The target is an NAD-dependent epimerase/dehydratase domain-containing protein from Acetobacteraceae.

Target sequence: MPDDRYRIRASVMRLPQVHDRAKQGLITPLIETFRQNGTCAYVGDGSNLWPAAHVLDVARLYRLAIEKGATGAAWHAVAEEGVAMRDIVETLGRRLDLPVRPITPDEAAAFFGRLAMFAGFDMRASSALTRQALGWEAVGPGLITDLEQLEVGD

Starting binder sequence: MKELYVIISDDIALEFLKPRKVVEKIDKNLVRLENGYLALVFTKEEKEKVTLEELEKLVKKINDNYEKMI

Here is the predicted structure of the unmutated complex.
């Protein structure tokens, strides 16, 4: 039986916190952790940075990427290169009506469980080359705006 | 010979080995690969017809399924 042979044009899309008002990447399980613990927390001074992009900006980047069809490319879907974790957590504290406190790195494993490997880490990323190569422009709301309007459950 | 346009989704904070086997079809154009990677797969005709609304829905499905990798 003949196999269909394919010419595969594959590339990688590197995703930050992809957000709308319902879900926001790794922040979504963080929110569940905060609700379970009854407290929001950031590690140290919360100056570590998390990158973000709105779901519609990411969708437009996917369209540009498939139209380009470049094999071996890595595209960075980063609208905001880094949002400070303290700003994220304080916004969530207000939205969820939960207290906010700093914790030490030693406390992070107990508080965050498996998410501890991310919560205190700087994950800043750049999309400058992606914007240059594909003409991508991010125009959606920022991460904090979506978190201020986070859809909370019934 | 068919052309396939594949975009493998990867978390910026996590670098994964690039898997080759599909282990699950989540949607017409969205599959899970070995080691939990999610990939969009289009034929040439499909990529020329896909709308932003469809891509937004696929990106939301990627978000919904990405937590299984963690």
């Amino acid at each position: 039986m003949p196999d269909d042979r394919y010419r595969i044009r594959a590339s990688v899309m590197r995703l930050p916190q992809v957000h709308d008002r319902a879900k926001q990447g790794l922040i979504t399980p963080l929110i569940e952790t905060f609700r379970q613990n009854g407290t929001c927390a950031y590690v140290g001074d919360g100056s570590n940075l998390w990158p973000a992009a709105h779901v519609l900006d990411v969708a437009r980047l996917y369209r540009l990427a498939i139209e380009k069809g470049a094999t071996g490319a890595a595209w960075h879907a980063v609208a905001e290169e880094g949002v400070a974790m303290r700003d994220i957590v304080e916004t969530l504290g207000r939205r969820l009506d939960l207290p906010v406190r700093p914790i030490t790195p030693d406390e992070a494993a107990a508080f965050f469980g498996r998410l501890a490997m991310f919560a205190g880490f700087d994950m800043r990323a750049s999309s400058a080359l992606t914007r240059q190569a594909l003409g991508w422009e991010a125009v959606g709301p920022g991460l904090i705006t979506d978190l201020e309007q986070l859809e909370v459950g019934d | 010979m068919k052309e396939l346009y594949v975009i493998i989704s990867d978390d910026i904070a996590l670098e994964f080995l690039k898997p080759r086997k599909v282990v699950e079809k989540i949607d017409k154009n969205l599959v899970r690969l070995e080691n939990g990677y999610l990939a969009l797969v289009f034929t040439k005709e499909e990529k020329e017809k896909v709308t932003l609304e469809e891509l937004e829905k696929l990106v939301k499905k990627i978000n919904d399924n990405y937590e299984k990798m963690i």

Every structure and outcome here comes from computation, and no binding has been measured.

What happens when the binder takes L4I, Y5F and N63I? Leu4 lies against the target's Tyr6 and Tyr5 against its Arg9 and Gly69, while Asn63 hydrogen-bonds to the backbone of target Val18. The prediction is essentially unchanged, so the starting design remains the current lead. Ile4 adds contact with target Ile8, Phe5 keeps the same neighbors, and Ile63 touches Val18 without the hydrogen bond. Small gains and losses may cancel.

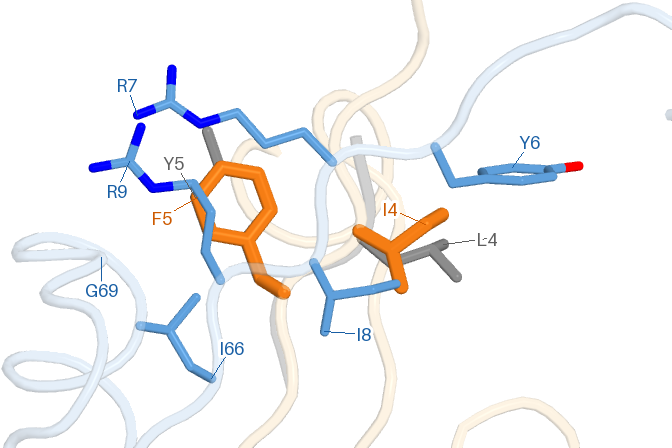
L4I and Y5F near target Tyr6, Ile8 and Arg9, with old side chains in gray, new ones in orange and target residues in blue. Throughout, dashed lines are the polar contacts of just the one model drawn; the text counts only contacts that most of the models share.

How do D10K and D11N fare? The binder's Asp10 forms backbone hydrogen bonds with target Met13 and Leu15, and its Asp11 only grazes Leu15. The pair is expected to enhance affinity, and both edits enter the current lead. Lys10 keeps the backbone bonds and rests on target Val12 and Arg14, while Asn11 makes only faint contact. Binder Tyr66 gains hydrogen bonds to the backbone of target Leu15 and Pro16. The added packing and bonding may outweigh the repulsion between Lys10 and Arg14.

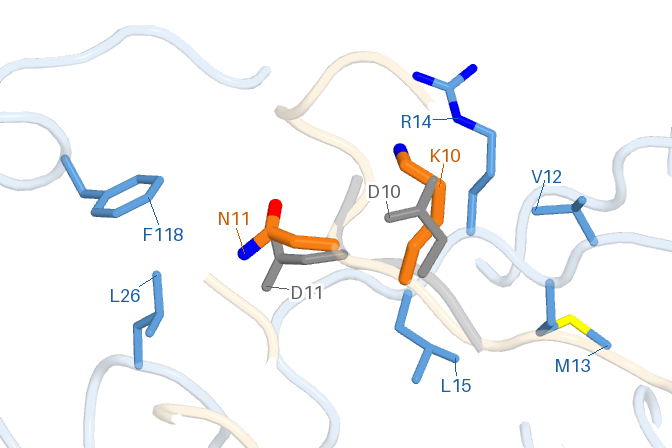
D10K and D11N beside target Val12, Met13, Arg14 and Leu15.

What do L4V, A13S and F16M do? The binder's Leu4 touches target Tyr6, its Ala13 touches Phe121 and Met123, and its Phe16 touches Val12. This step comes out behind in the prediction. Val4 keeps its backbone bonds but loses Tyr6, Ser13 loses Phe121, and Met16 still reaches Val12. A shorter side chain at 4 and a more polar one at 13 plausibly weaken hydrophobic packing.

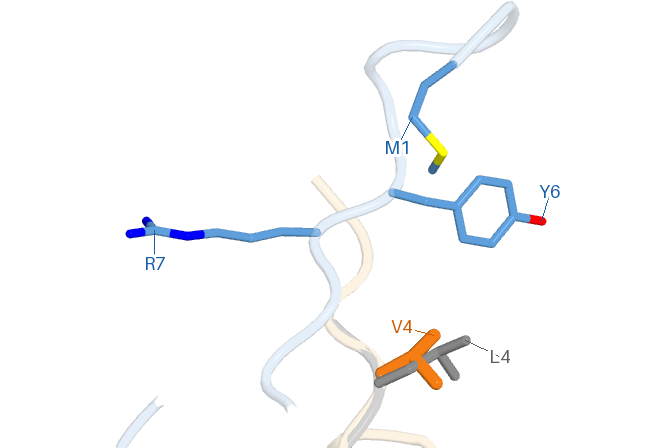
L4V near target Met1, Tyr6 and Arg7.

What about K25I and N35D, where neither binder residue has a steady contact with the target? They are expected to reduce affinity sharply. The new residues make no steady contact either. Elsewhere, binder Glu15 gains a salt bridge to target Arg14 and binder Phe16 leaves target Val12. These shifts do not explain so large a loss, and an effect on the binder's own fold is only a guess.

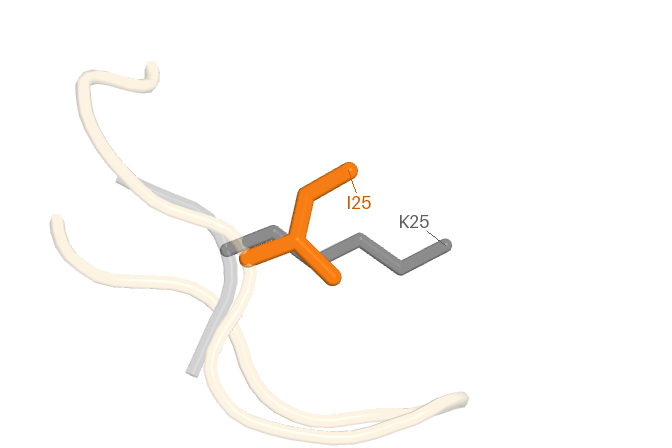
K25I, with no target residue close enough to be drawn.

Where do Y5F, L17G and L33Y take the design? Binder Tyr5 rests on target Arg9 and Gly69, while Leu17 and Leu33 have no lasting target partner. The design comes out far ahead in the prediction, and the current lead now carries all three edits. Phe5 keeps only Arg9, Gly17 and Tyr33 stay off the target, and binder Leu55 gains packing on target Tyr62 and Ile66. Since Y5F also appeared in a neutral step, the other edits may help seat the binder indirectly, but none is tested alone.

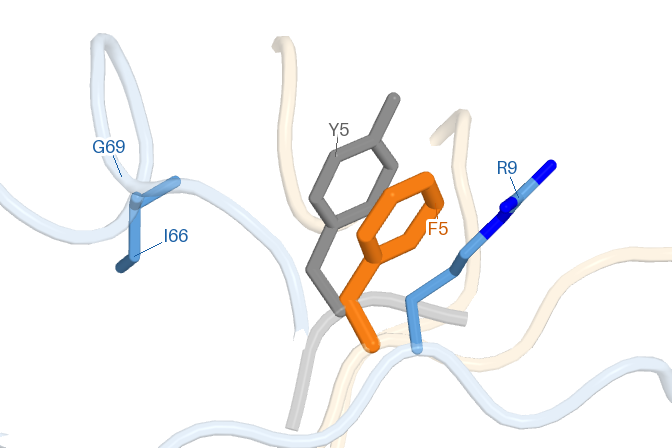
Y5F with target Arg9, Ile66 and Gly69.

How does the current lead respond to L52M, E67N and I70K? Its Leu52 lies on target Ala59, Arg60 and Arg63, its Glu67 on Pro29, and its Ile70 on Leu26 and Phe118. Predicted affinity is greatly reduced. Met52 keeps the same partners, Asn67 shifts to target Gly25, and Lys70 trades its hydrophobic contacts for a backbone hydrogen bond to target Arg114. Binder Leu55 also loses target Tyr62 and Ile66, so lost nonpolar packing is a likely cost.

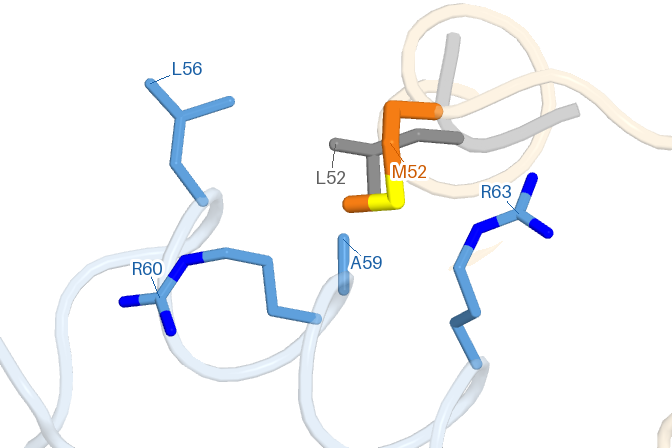
L52M facing target Leu56, Ala59, Arg60 and Arg63.

What follows from V41Y and E67S? Binder Val41 has no steady target contact, and Glu67 leans on target Pro29. The pair falls far behind in the prediction. Tyr41 stays clear of the target. Ser67 leaves Pro29 and hydrogen-bonds to the backbone of target Gly25, a bond that binder Asn63 loses. Both shorter replacements at 67 give up Pro29, which suggests that reach matters, although a bulky Tyr41 could also disturb the fold.

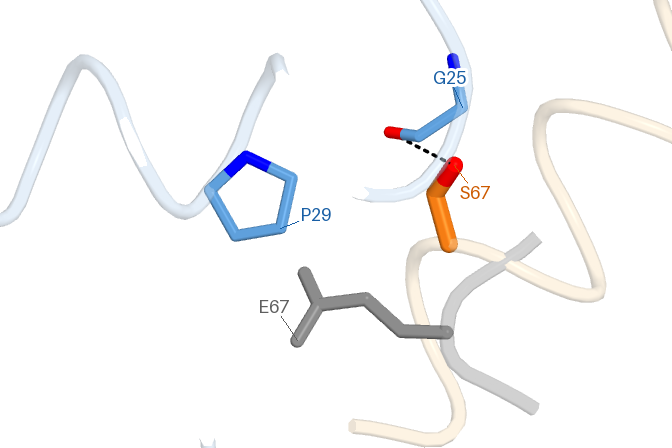
E67S near target Gly25 and Pro29.

What is the effect of L14A, K47M and D64F? Binder Leu14 touches target Phe118, Lys47 touches target Ile66, and Asp64 forms a salt bridge with target Lys23. The edits are expected to reduce affinity. Met47 retains Ile66, but Ala14 no longer reaches Phe118 and Phe64 finds no steady partner. Salt bridges appear elsewhere, apparently without making up for the lost packing and charge pairing.

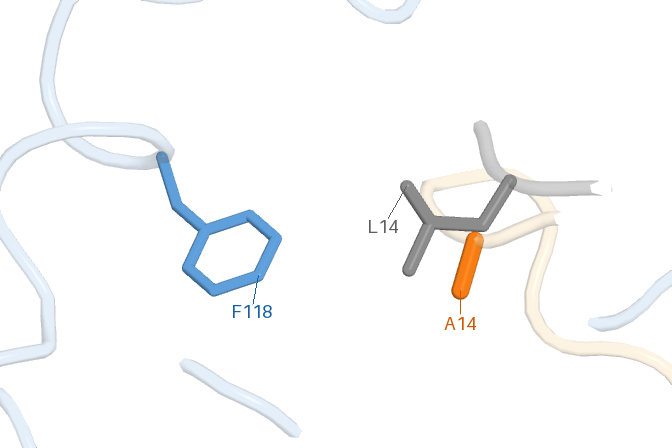
L14A beside target Phe118.

How do N11R, E15S and L52F compare with the current lead? Its Asn11 brushes target Leu15 and Leu26, its Glu15 pairs with Arg14, and its Leu52 covers Ala59, Arg60 and Arg63. They come out far behind in the prediction. Arg11 makes only glancing contacts, Ser15 loses the salt bridge, and Phe52 swaps target Arg63 for Leu56. Removing an acid and adding a base near target Arg14 may be unfavorable, and the ring at 52 may fit poorly.

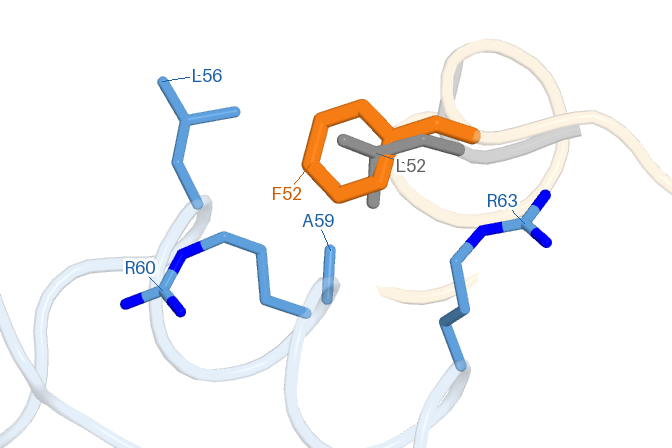
L52F against target Leu56, Ala59, Arg60 and Arg63.

What happens with I12V and L52V? Binder Ile12 sits against target Arg14, Leu15 and Ala125, and Leu52 against Ala59, Arg60 and Arg63. Affinity is expected to be reduced. Val12 keeps its backbone bond to Leu15 and picks up target Pro16 but loses Ala125, while Val52 loses Ala59. Each valine is a carbon smaller than its predecessor and probably fills its site less well.

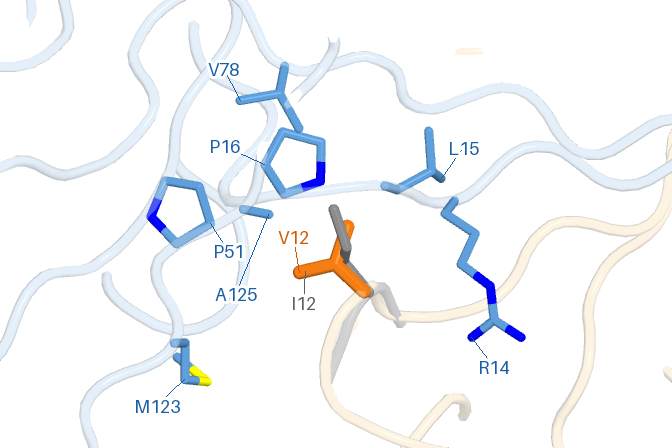
I12V among target Arg14, Leu15, Pro16 and Ala125.

How does the binder take E3A, S9N and I70L? Its Glu3 forms a salt bridge with target Arg9, its Ser9 hydrogen-bonds to Tyr62, and its Ile70 rests on Leu26 and Phe118. The prediction puts this step behind. Asn9 keeps the hydrogen bond and adds packing on Tyr62, and Leu70 keeps the same neighbors. Ala3 cannot pair with Arg9, which makes the missing salt bridge the most visible suspect.

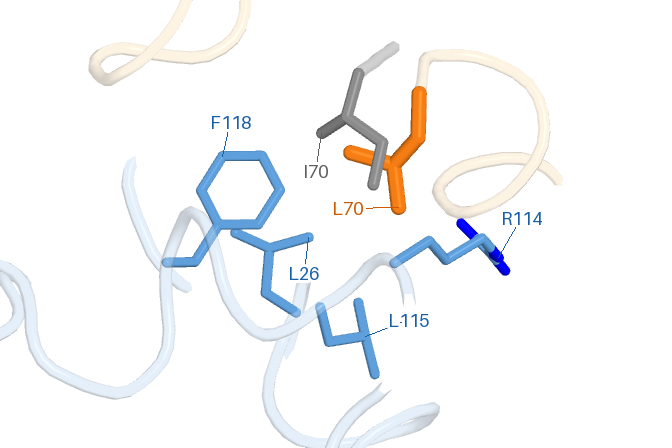
I70L near target Leu26, Arg114 and Phe118.

What comes of F5W and V6Y? Binder Phe5 lies on target Arg9, while Val6 touches target Ile8 and Ala10 and pairs through its backbone with Arg9 and Ser11. These edits are expected to reduce affinity. Trp5 adds target Gly69, and Tyr6 preserves the valine's contacts. The larger rings may fit awkwardly along the paired strands, but the contacts give no clear cause.

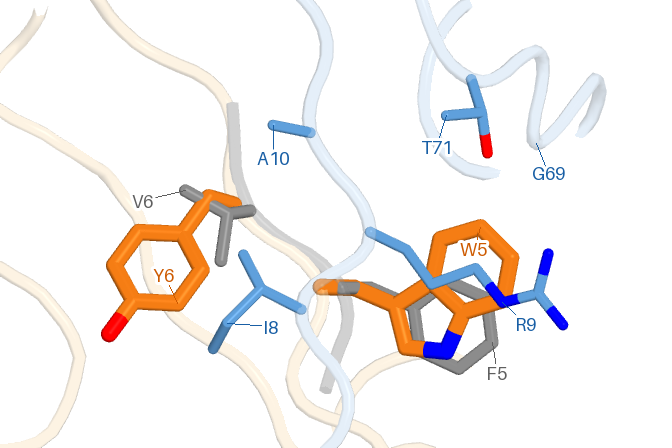
F5W and V6Y alongside target Ile8, Arg9, Ala10 and Gly69.

What do V6A and K25L do? Binder Val6 has side-chain contact with target Ile8 and Ala10, and Lys25 just brushes target Met1. The result is about level in the prediction, and the current lead stays. Ala6 loses Ile8 but keeps Ala10 and the backbone bonds, and Leu25 has no steady contact. Position 6 seems to contribute mainly through its backbone, and Lys25 appears dispensable here.

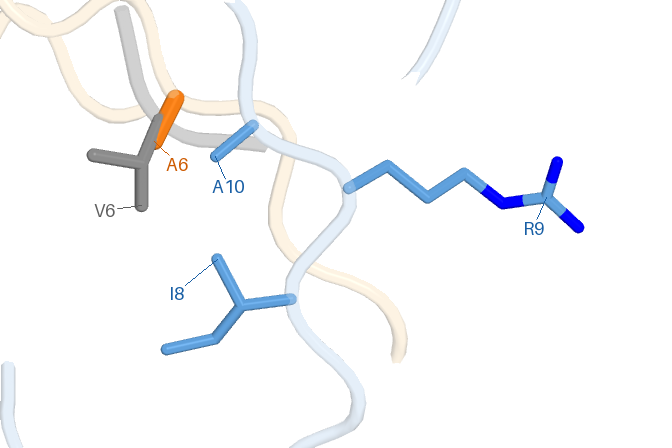
V6A next to target Ile8, Arg9 and Ala10.

How do F5Y and V59I turn out? The binder's Phe5 touches target Arg9, and its Val59 nestles among target Val55, Val58, Ala59 and Tyr62. The pair comes out behind in the prediction. Tyr5 regains target Gly69, but Ile59 loses Val55 and binder Leu55 loses target Ile66. The extra carbon at 59 may shift the binder's helix, although restoring the hydroxyl at 5 could also contribute.

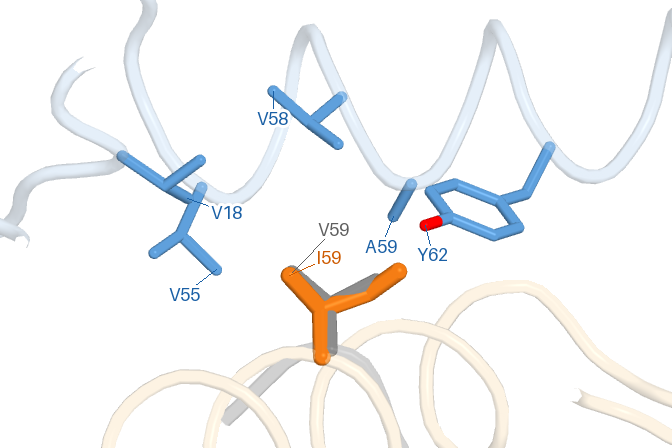
V59I with target Val55, Val58, Ala59 and Tyr62.

What about S9A and N63A? Binder Ser9 hydrogen-bonds to target Tyr62, and Asn63 touches target Val18 and bonds to the backbone of Val18 and Gly25. The step is expected to reduce affinity. Neither alanine side chain can hydrogen-bond, and both barely reach the target. Since isoleucine at 63 was tolerated earlier while still touching Val18, lost packing there or the lost Ser9 bond may matter more than the asparagine's bonds.

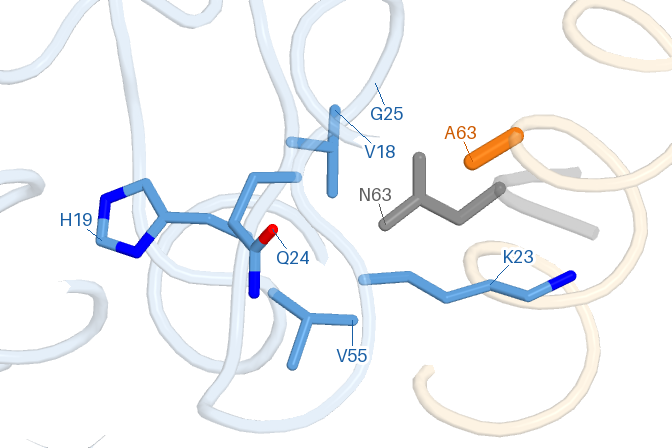
N63A near target Val18 and Gly25.

Where do V6I and Y66F leave the design? Binder Val6 touches target Ile8 and Ala10, while Tyr66 hydrogen-bonds to the backbone of target Leu15 and Pro16 and lies on Gly25 and Leu26. It ends up far behind in the prediction. Ile6 retains the valine's contacts, but Phe66 only skims Leu15. The tyrosine hydroxyl probably anchors the ring against this target loop, though Y66F is not tested alone.

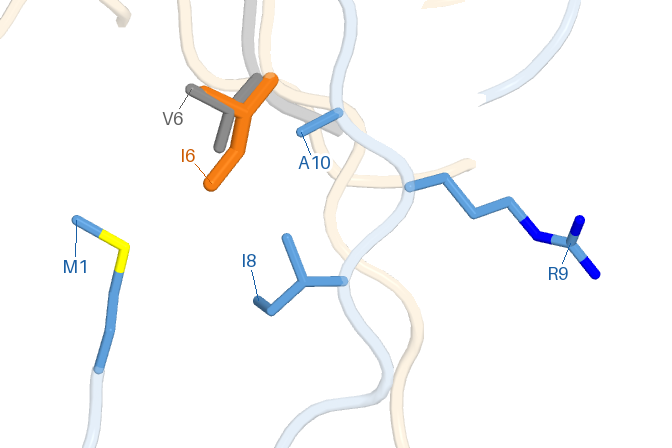
V6I beside target Ile8, Arg9 and Ala10.

What is the result of I12L, L40A and L52K? Binder Ile12 touches target Arg14, Leu15 and Ala125, Leu40 touches Tyr62, and Leu52 touches Ala59, Arg60 and Arg63. Predicted affinity is reduced. Leu12 keeps its neighbors and adds a backbone hydrogen bond to Arg14, and Ala40 still meets Tyr62. Lys52 hardly reaches the target, and binder Leu55 loses target Tyr62 and Ile66. A positive charge probably sits poorly where leucine packed against the arginines.

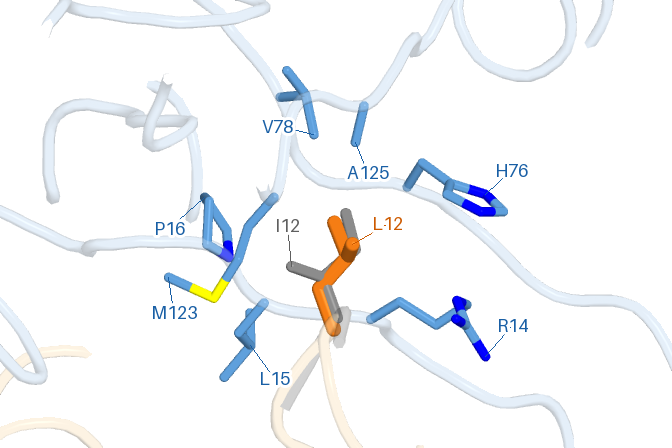
I12L among target Arg14, Leu15 and Ala125.

How do I12F and N63D fare? Binder Ile12 occupies the site formed by target Arg14, Leu15 and Ala125, and Asn63 bonds to the backbone of target Val18 and Gly25. They are expected to reduce affinity greatly. Phe12 additionally reaches target Pro16, His76 and Val78, but Asp63 loses its hydrogen bonds, as does binder Tyr66. Aspartate cannot donate to backbone carbonyls and is costly to bury, and the larger ring may displace its neighbors.

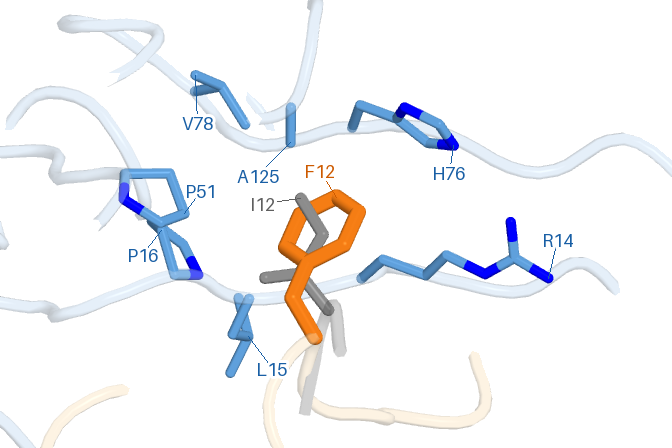
I12F with target Arg14, Leu15, Pro16, His76, Val78 and Ala125.

The best design overall carries Y5F, D10K, D11N, L17G and L33Y. It comes out far ahead of the start in the prediction, with a confidently modelled interface.

Final binder sequence: MKELFVIISKNIALEFGKPRKVVEKIDKNLVRYENGYLALVFTKEEKEKVTLEELEKLVKKINDNYEKMI

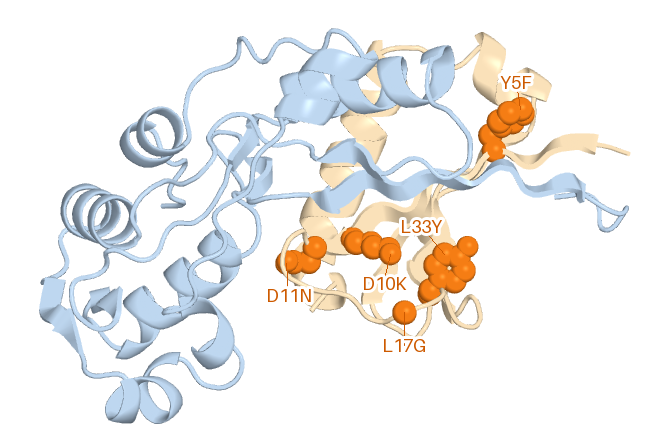
The whole final complex, with the target in pale blue, the binder in pale orange and the side chains that differ from the start as orange spheres.

For this target, the predictions favor a binder whose first strand pairs backbone to backbone with target Arg7 through Leu15. Along that strand they favor an acid at binder position 3 for target Arg9, leucine or isoleucine at 4, phenylalanine at 5, valine or alanine at 6, and serine at 9 for target Tyr62. Lys10 and Asn11 are favored as a pair. In the following loop, the preferred residues are isoleucine at 12, nonpolar side chains at 13 and 14 for target Met123 and Phe118, and an acid at 15 for target Arg14.

On the binder's second helix, the predictions favor Leu52, Leu55 and Val59 against the target helix running from Val55 to Ile66. Further along, they favor an uncharged residue at 63 that reaches target Val18, an acid at 64 for Lys23, tyrosine at 66 for the backbone of Leu15 and Pro16, glutamate at 67 for Pro29, and a hydrophobic residue at 70 for Leu26 and Phe118. Gly17 and Tyr33 are worth keeping despite having no steady target contact.

The predictions disfavor resizing the side chains at 12, 52 and 59, placing a charge at 52, 63 or 70, and removing the salt bridges or the hydroxyl at 66. Because every step combines edits, these preferences are inferences about individual positions.